# Designing a nanobody against a Sulfurimonas DUF255 protein

The target is a DUF255 domain-containing protein from Sulfurimonas, and the sequence used here may cover just one domain of it. The binding site lies in its C-terminal half and combines a loop, neighboring β-strands and the end of the terminal helix.

Target sequence: MKFLLSIVMLIATLSANFNWPSDYEAALSQAKAQKKDVYLFLGSEYCKYCEKFENEILSREDVLKKLKKKYVLIYLSRDIDDIPSHLETKPVPRHYFLNYKGEIIYTTIGYRSFEGFNELLNEVDEAKKD

Starting nanobody: QVQLVESGGGSVQAGGSLRLSCAASGNISSFFIMGWFRQAPGKEREGVAALITGDGPTYYADSVKGRFTVSLDNAKNTVYLQMNSLKPEDTALYYCAASFDFRANRPFKDEFYQYWGQGTQVTVSA

A model of the two together, with the target as the first chain:
Amino acid sequence: MKFLLSIVMLIATLSANFNWPSDYEAALSQAKAQKKDVYLFLGSEYCKYCEKFENEILSREDVLKKLKKKYVLIYLSRDIDDIPSHLETKPVPRHYFLNYKGEIIYTTIGYRSFEGFNELLNEVDEAKKD
Amino acid sequence: QVQLVESGGGSVQAGGSLRLSCAASGNISSFFIMGWFRQAPGKEREGVAALITGDGPTYYADSVKGRFTVSLDNAKNTVYLQMNSLKPEDTALYYCAASFDFRANRPFKDEFYQYWGQGTQVTVSA
Repeated sequence: MKFLLSIVMLIATLSANFNWPSDYEAALSQAKAQKKDVYLFLGSEYCKYCEKFENEILSREDVLKKLKKKYVLIYLSRDIDDIPSHLETKPVPRHYFLNYKGEIIYTTIGYRSFEGFNELLNEVDEAKKD
Repeated sequence: QVQLVESGGGSVQAGGSLRLSCAASGNISSFFIMGWFRQAPGKEREGVAALITGDGPTYYADSVKGRFTVSLDNAKNTVYLQMNSLKPEDTALYYCAASFDFRANRPFKDEFYQYWGQGTQVTVSA
């Protein structure tokens, strides 16, 4: 048990900020099962504004709690992950809001401050009322 | 700064064809969507055709389906509108537009397009 506790502590340190799922089909299946949409953040391993957004905004507990109410969360890196073709080759950082079928509800580019990201979430809520 | 410049407008008889061009000053593939809009005298501006860049889907107004084709040439940094079987009701000022953003239920909502050209006139005579 003490040896397992040491492993759990290492896993806990590895669960820092960017342990988001990267399996697109699994995210869609989960969204369908939970009757949620999908928030997909598209970034790059060499994108300073992506890193800034991840560290300053997506790391916040209040942001994560708000997002998880409505969305299954997924992160894809342009440099590491297979990107669905209809989402590929777009400027990063990019925010995708998808339904459970992978159809785009709303998409936009750019770093967002805390206030800017909350405004974006409100705009997406309005787009869903169409 | 992005600039969009339309060309290829003119006068044609009904049943004829025209191809509109929209040259962009920036990298056209950086946009998420590019669209063609038109405004006839005394009418509101309406969406005609739109294309999601990077081999994405296209969208057409019902009034132009089967007659108009939107396409993209990345090498020339240009989007095209091929207009076939033209009708007098296609007479309008045609605009090119682009956006980094997309709202799926509204591919033709002009408030979501960030950049606009000056327009090119198309006149179709009976």

All structures here are computed models, and every binding outcome is a prediction drawn from them, not a measurement. Residues are numbered sequentially along each chain, without an antibody numbering scheme.

Mutations are always in the nanobody. Each design is built from and compared with the reference, the best design up to that point, beginning with the starting nanobody. Because mutations come in pairs, an outcome belongs to the pair.

## Design 1: S30R and F102T

S30R with F102T is predicted to be strongly deleterious. In the reference, S30 in CDR1 only grazes target P91. F102 in CDR3 rests against target I104 and hydrogen-bonds, backbone to backbone, with target T107.

The mutant cannot be placed reliably on the target, so its contacts are unknown. Threonine offers much less nonpolar surface than phenylalanine, and arginine may bring positive charge near target K90. Either could be responsible.

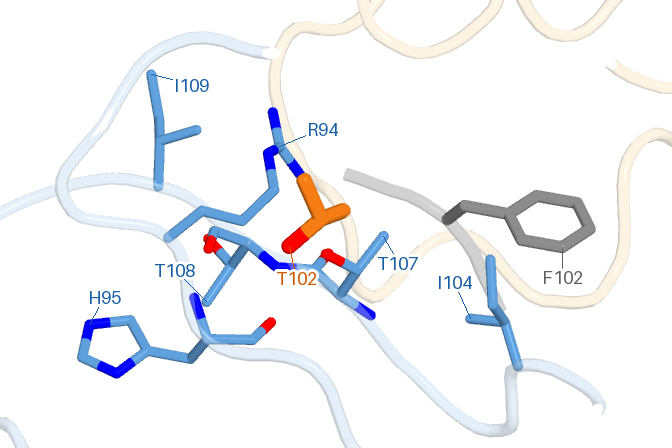
F102T laid onto the reference pose near target R94, I104 and T107, with the old side chain in gray, the new one in orange and target residues in blue. The close-ups each come from a single predicted structure, whose polar contacts are dashed; the discussion ignores those that don't recur across predictions.

## Design 2: S29D and D101E

The combination of S29D and D101E is predicted to be deleterious. CDR1 position 29 goes from no stable contact to a faint one with target K90. In CDR3, D101 touches and hydrogen-bonds to target T108, whereas the longer glutamate keeps the touch but bonds to target Y106.

Nanobody N105 gains a hydrogen bond to the backbone of target A127, but nanobody R103 loses its salt bridge with target D130, and nanobody A104 no longer packs against target I105. The added length may shift CDR3, even though the charge at 101 is conserved.

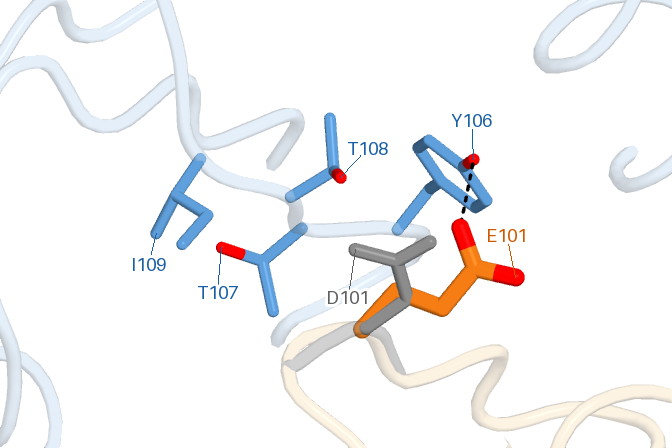
D101E beside target Y106, T107, T108 and I109.

## Design 3: F102N and N105W

Together, F102N and N105W are predicted to be strongly deleterious, and the model finds no dependable binding arrangement. Asparagine puts a polar amide where the F102 ring meets hydrophobic target I104. Tryptophan puts a bulky ring where CDR3 residue N105 lies against target D130. Lost packing and new crowding are both plausible causes.

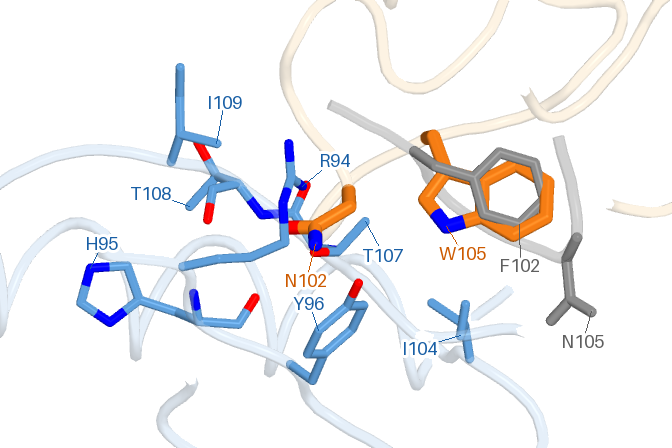
F102N and N105W laid onto the reference pose, with target R94, Y96, I104 and T107.

## Design 4: F32G and F100L

Pairing F32G with F100L is also predicted to be strongly deleterious. In the reference, F32 in CDR1 nestles among target R94, Y96, I104 and T107. F100 in CDR3 leans on target I109 and forms a backbone hydrogen bond to target R94.

The mutant yields no trustworthy complex. Glycine removes a well-surrounded side chain and loosens the backbone, while leucine replaces a flat ring with a smaller, branched group. The pair probably leaves too little surface to fill the site.

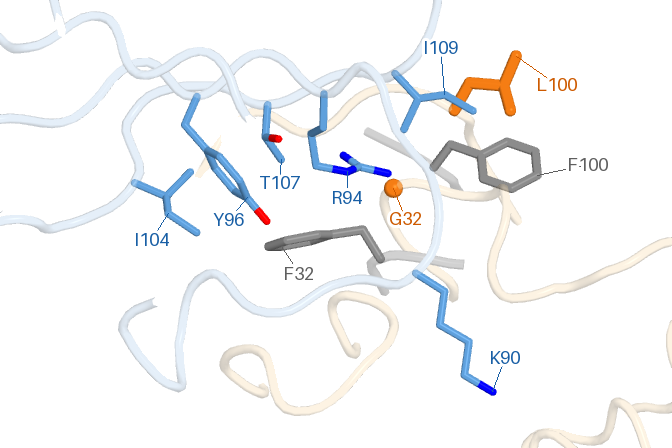
F32G and F100L among target R94, Y96, I104, T107 and I109.

## Design 5: G54H and F100Y

G54H with F100Y is predicted to be strongly beneficial. G54 in CDR2 only brushes target S85. Histidine reaches farther, lying against target H86 and E88 and hydrogen-bonding to the H86 backbone. Y100 keeps the same contacts with target R94 and I109 as phenylalanine.

The visible gain is that CDR2 now engages the target loop. The tyrosine hydroxyl may also contribute, although it has no identified partner. This design becomes the reference.

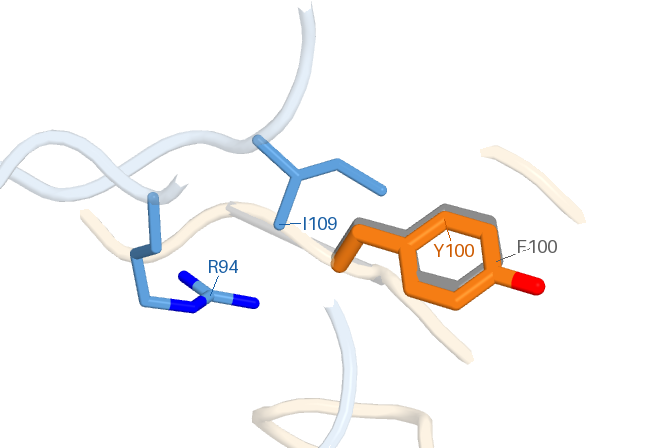
F100Y beside target R94 and I109.

## Design 6: F102L and A104R

The prediction for F102L with A104R is strongly deleterious, with no reliable placement of the nanobody. In the reference, CDR3 residue A104 sits against target I105, and their backbones hydrogen-bond. Together with the bond from nanobody F102 to target T107, this suggests that CDR3 runs closely along the target strand.

A long, charged arginine may not fit there. Leucine stays hydrophobic but may not match the ring's fit against target I104.

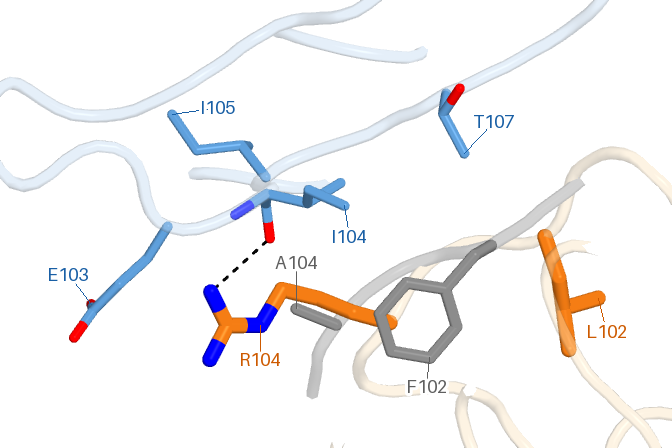
F102L and A104R near target E103, I104, I105 and T107.

## Design 7: R103F and R106E

Introducing R103F and R106E is predicted to be strongly deleterious. In the reference, both CDR3 arginines form salt bridges with target D130, and R103 also lies along target Y106 and A127.

Phenylalanine removes one positive charge and glutamate reverses the other. No convincing complex emerges, plausibly because an acidic part of the target now faces an acidic loop.

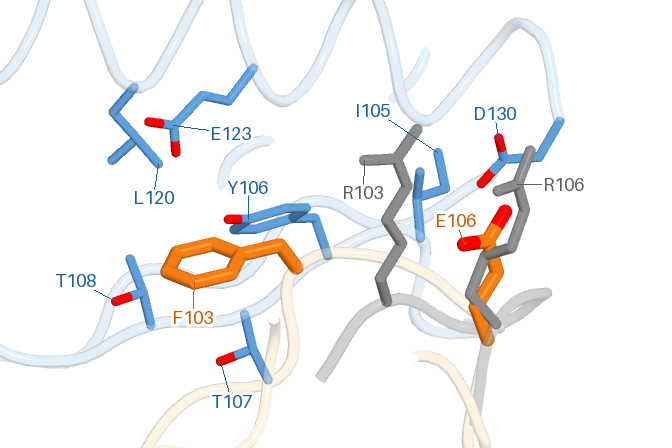
R103F and R106E laid onto the reference pose, near target Y106, E123 and D130.

## Design 8: F32I and R103L

F32I and R103L are jointly predicted to be strongly deleterious. F32 touches target Y96, I104 and T107, but isoleucine retains only T107. L103 still lies against target Y106 and A127, yet cannot form the salt bridge with D130.

Elsewhere in the nanobody, H54 loses its hydrogen bond, and N105 and R106 no longer pack against target D130. N105 gains a bond to the target A127 backbone, and F112 meets target Y106. Hydrophobic character alone appears insufficient to replace both the ring's reach and the arginine's charge.

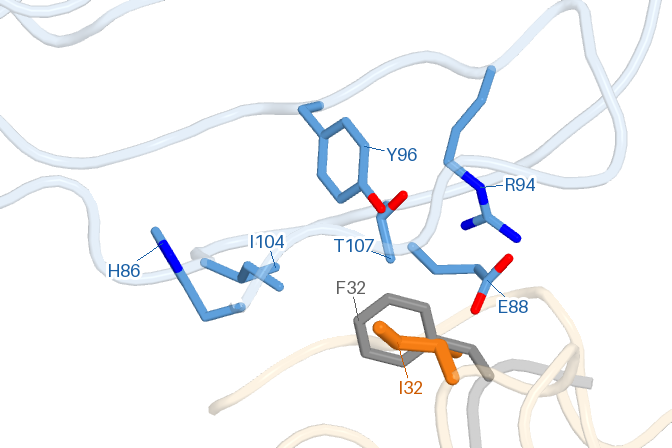
F32I near target R94, Y96, I104 and T107.

## Design 9: F32Q and R103K

Changing the same positions to F32Q and R103K is again predicted to be strongly deleterious, and the binding geometry is unresolved. Glutamine is a polar, flexible substitute for the ring against target Y96 and I104. Lysine keeps the charge that suits target D130 but lacks arginine's flat, multiply bonding tip. With both changed, we cannot tell whether lysine alone would be tolerated.

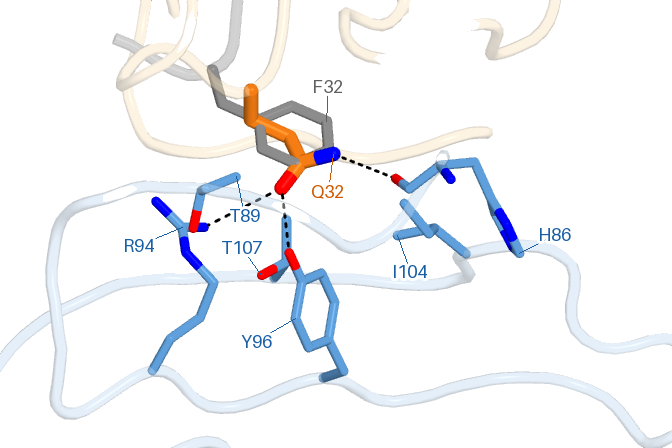
F32Q near target T89, Y96, I104 and T107.

## Design 10: S30D and D55S

S30D with D55S is predicted to be beneficial. Position 30 rests against target P91 both before and after. In CDR2, serine touches target H86 more lightly than aspartate does, and nanobody F102 loses its contact with target I104.

These contacts do not explain the gain. One possibility is electrostatic: negative charge moves from the neighborhood of target E88 toward target K90. Both mutations enter the reference.

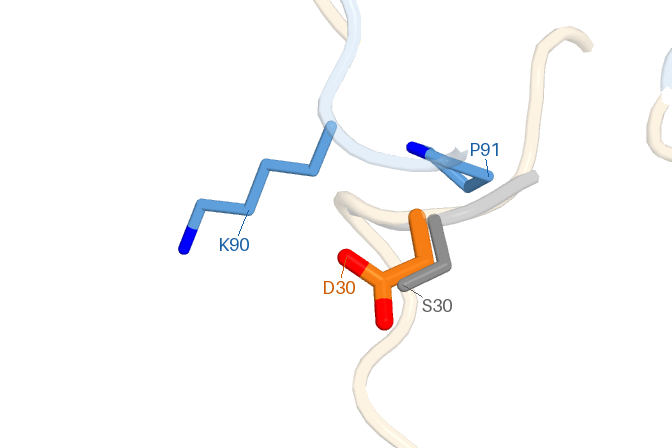
S30D beside target K90 and P91.

## Design 11: H54V and F112E

The pair H54V and F112E is predicted to be beneficial. H54 in the current reference touches target H86 and T89 and hydrogen-bonds to the H86 backbone. Valine gives up that bond but fits against target H86, E88 and T89. In CDR3, F112 lies against target Y106, whereas glutamate has no lasting contact. Nanobody F102 regains target I104.

Neither the histidine's bond nor the ring at 112 seems essential, and a compact side chain may suit the target loop well. This design is the new reference.

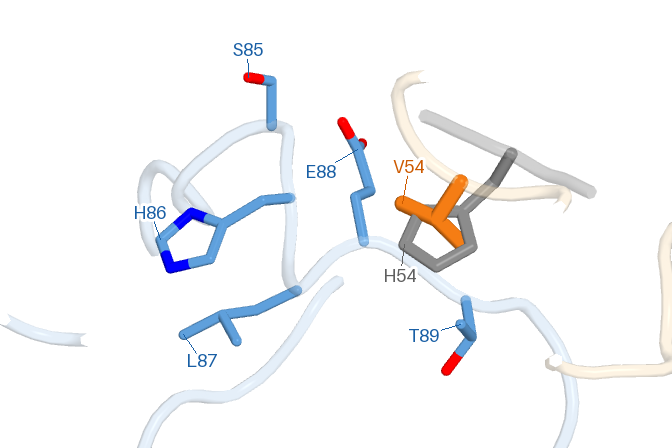
H54V against target loop residues S85 to T89.

## Design 12: Y100F and R106K

Although chemically conservative, Y100F with R106K is predicted to be strongly deleterious. Phenylalanine keeps the contacts with target R94 and I109 and adds one with target P91. R106 now only skims target D130, and lysine has no steady partner.

Such small contact changes do not account for so large a decline. Designs 5 and 12 both favor the version with Y100, which hints that the hydroxyl matters, but neither isolates it.

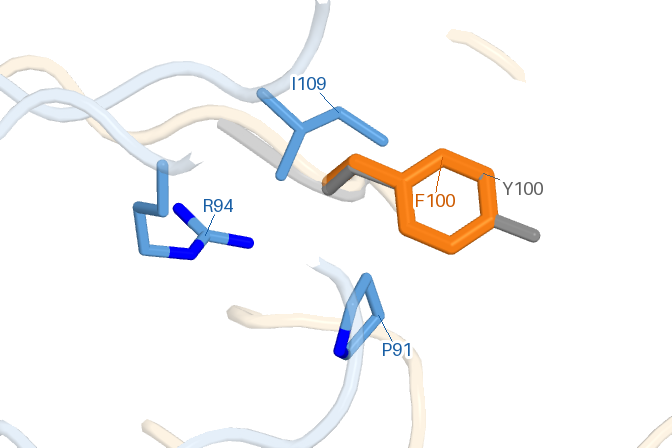
Y100F near target P91, R94 and I109.

## Design 13: F32I and Y100H

For F32I with Y100H, the predicted effect is strongly deleterious. Isoleucine keeps target T89 and T107 but loses Y96 and I104, the same residues it misses in design 8. H100 preserves tyrosine's contacts with target R94 and I109.

Nanobody D101 and N105 gain hydrogen bonds to the backbones of target I109 and A127, respectively, while nanobody V54 slips off target E88 and T89. The new bonds apparently do not compensate for the thinner packing.

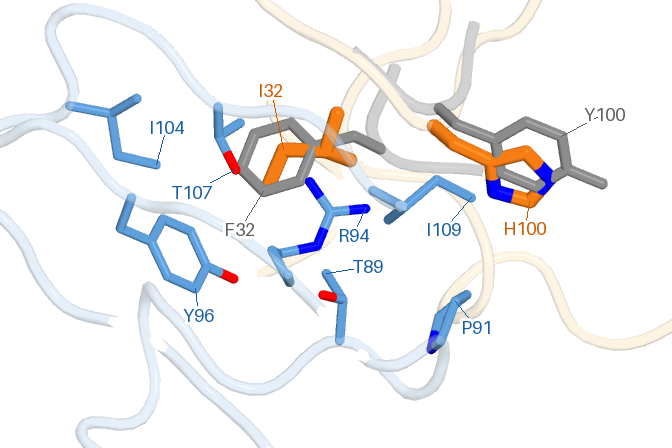
F32I and Y100H with target T89, R94, Y96, I104, T107 and I109.

## Design 14: Y100W and D101T

Y100W combined with D101T is predicted to be strongly deleterious. Tryptophan maintains the contacts with target R94 and I109. Threonine still touches and hydrogen-bonds to target T108, and also reaches target Y106. Nanobody F32 and N105 gain contacts with target R94 and D130, respectively.

The contacts leave this result unexplained. The larger ring or the lost negative charge may carry a cost, a reminder that more contacts need not mean stronger predicted binding.

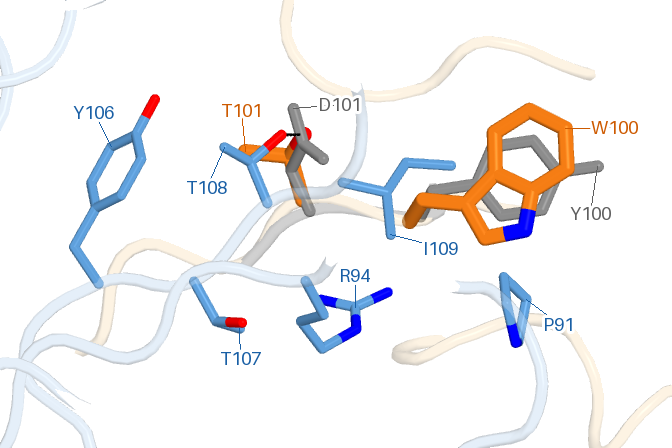
Y100W and D101T near target R94, Y106, T108 and I109.

## Design 15: D101W and F102Y

D101W with F102Y is predicted to be strongly deleterious, and no credible complex is obtained. Tryptophan replaces the small acidic partner of target T108 with a large ring, and tyrosine adds a hydroxyl to the ring beside target I104. Either could disturb the close approach of CDR3 to the strand.

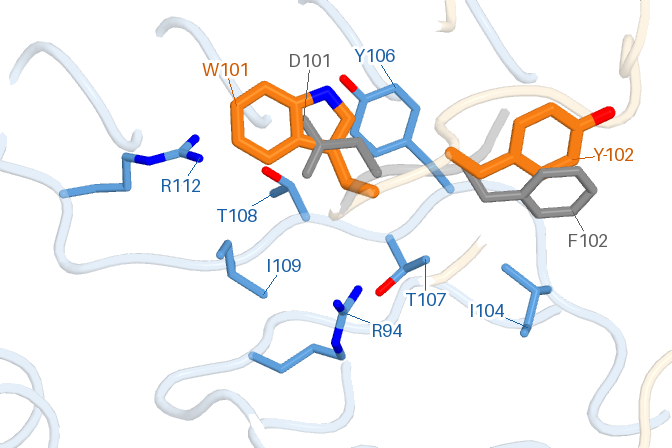
D101W and F102Y laid onto the reference pose, near target I104, T107, T108 and R112.

## The best design and what the target favors

Design 11 is the best overall and is predicted to bind far better than the starting nanobody, with a confidently modeled interface. Relative to the start, it carries S30D, G54V, D55S, F100Y and F112E.

Final sequence: QVQLVESGGGSVQAGGSLRLSCAASGNISDFFIMGWFRQAPGKEREGVAALITVSGPTYYADSVKGRFTVSLDNAKNTVYLQMNSLKPEDTALYYCAASYDFRANRPFKDEEYQYWGQGTQVTVSA

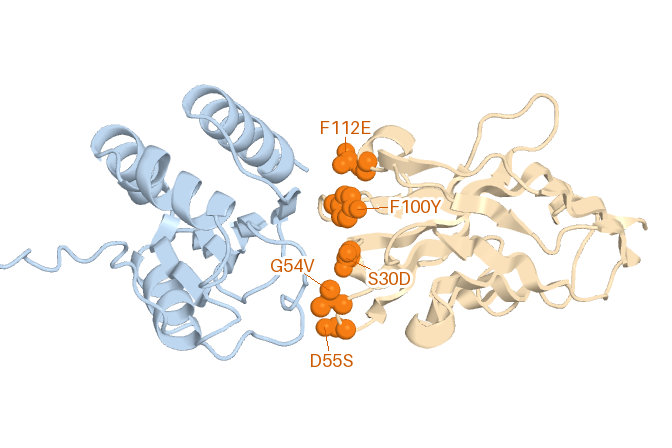
The final complex, with the target in pale blue, the nanobody in pale orange and side chains that differ from the start as orange spheres.

The predictions favor a CDR3 that follows the target strand, with nanobody F102 and A104 bonding through their backbones to target T107 and I105. They favor phenylalanine at 102 against target I104 and a small residue at 104. Nearby, they favor tyrosine at 100 beside target R94 and I109, a short aspartate at 101 for target T108, and arginine at 103 to lie along target Y106 and pair with D130.

In CDR1, the favored residues are phenylalanine at 32, spanning target T89, Y96, I104 and T107, and aspartate at 30 beside target P91. In CDR2, compact side chains appear to suit the target loop: valine at 54 for packing, and serine at 55, which in the final model hydrogen-bonds to the backbones of target S85 and H86.

The predictions argue against replacing the rings at nanobody positions 32 and 102, adding bulk at 101 or 104, and removing the arginines facing target D130. Each of these preferences rests on paired mutations. Overall, the predicted gains come from keeping F32 and the D101 to R106 stretch intact while tuning the positions around them.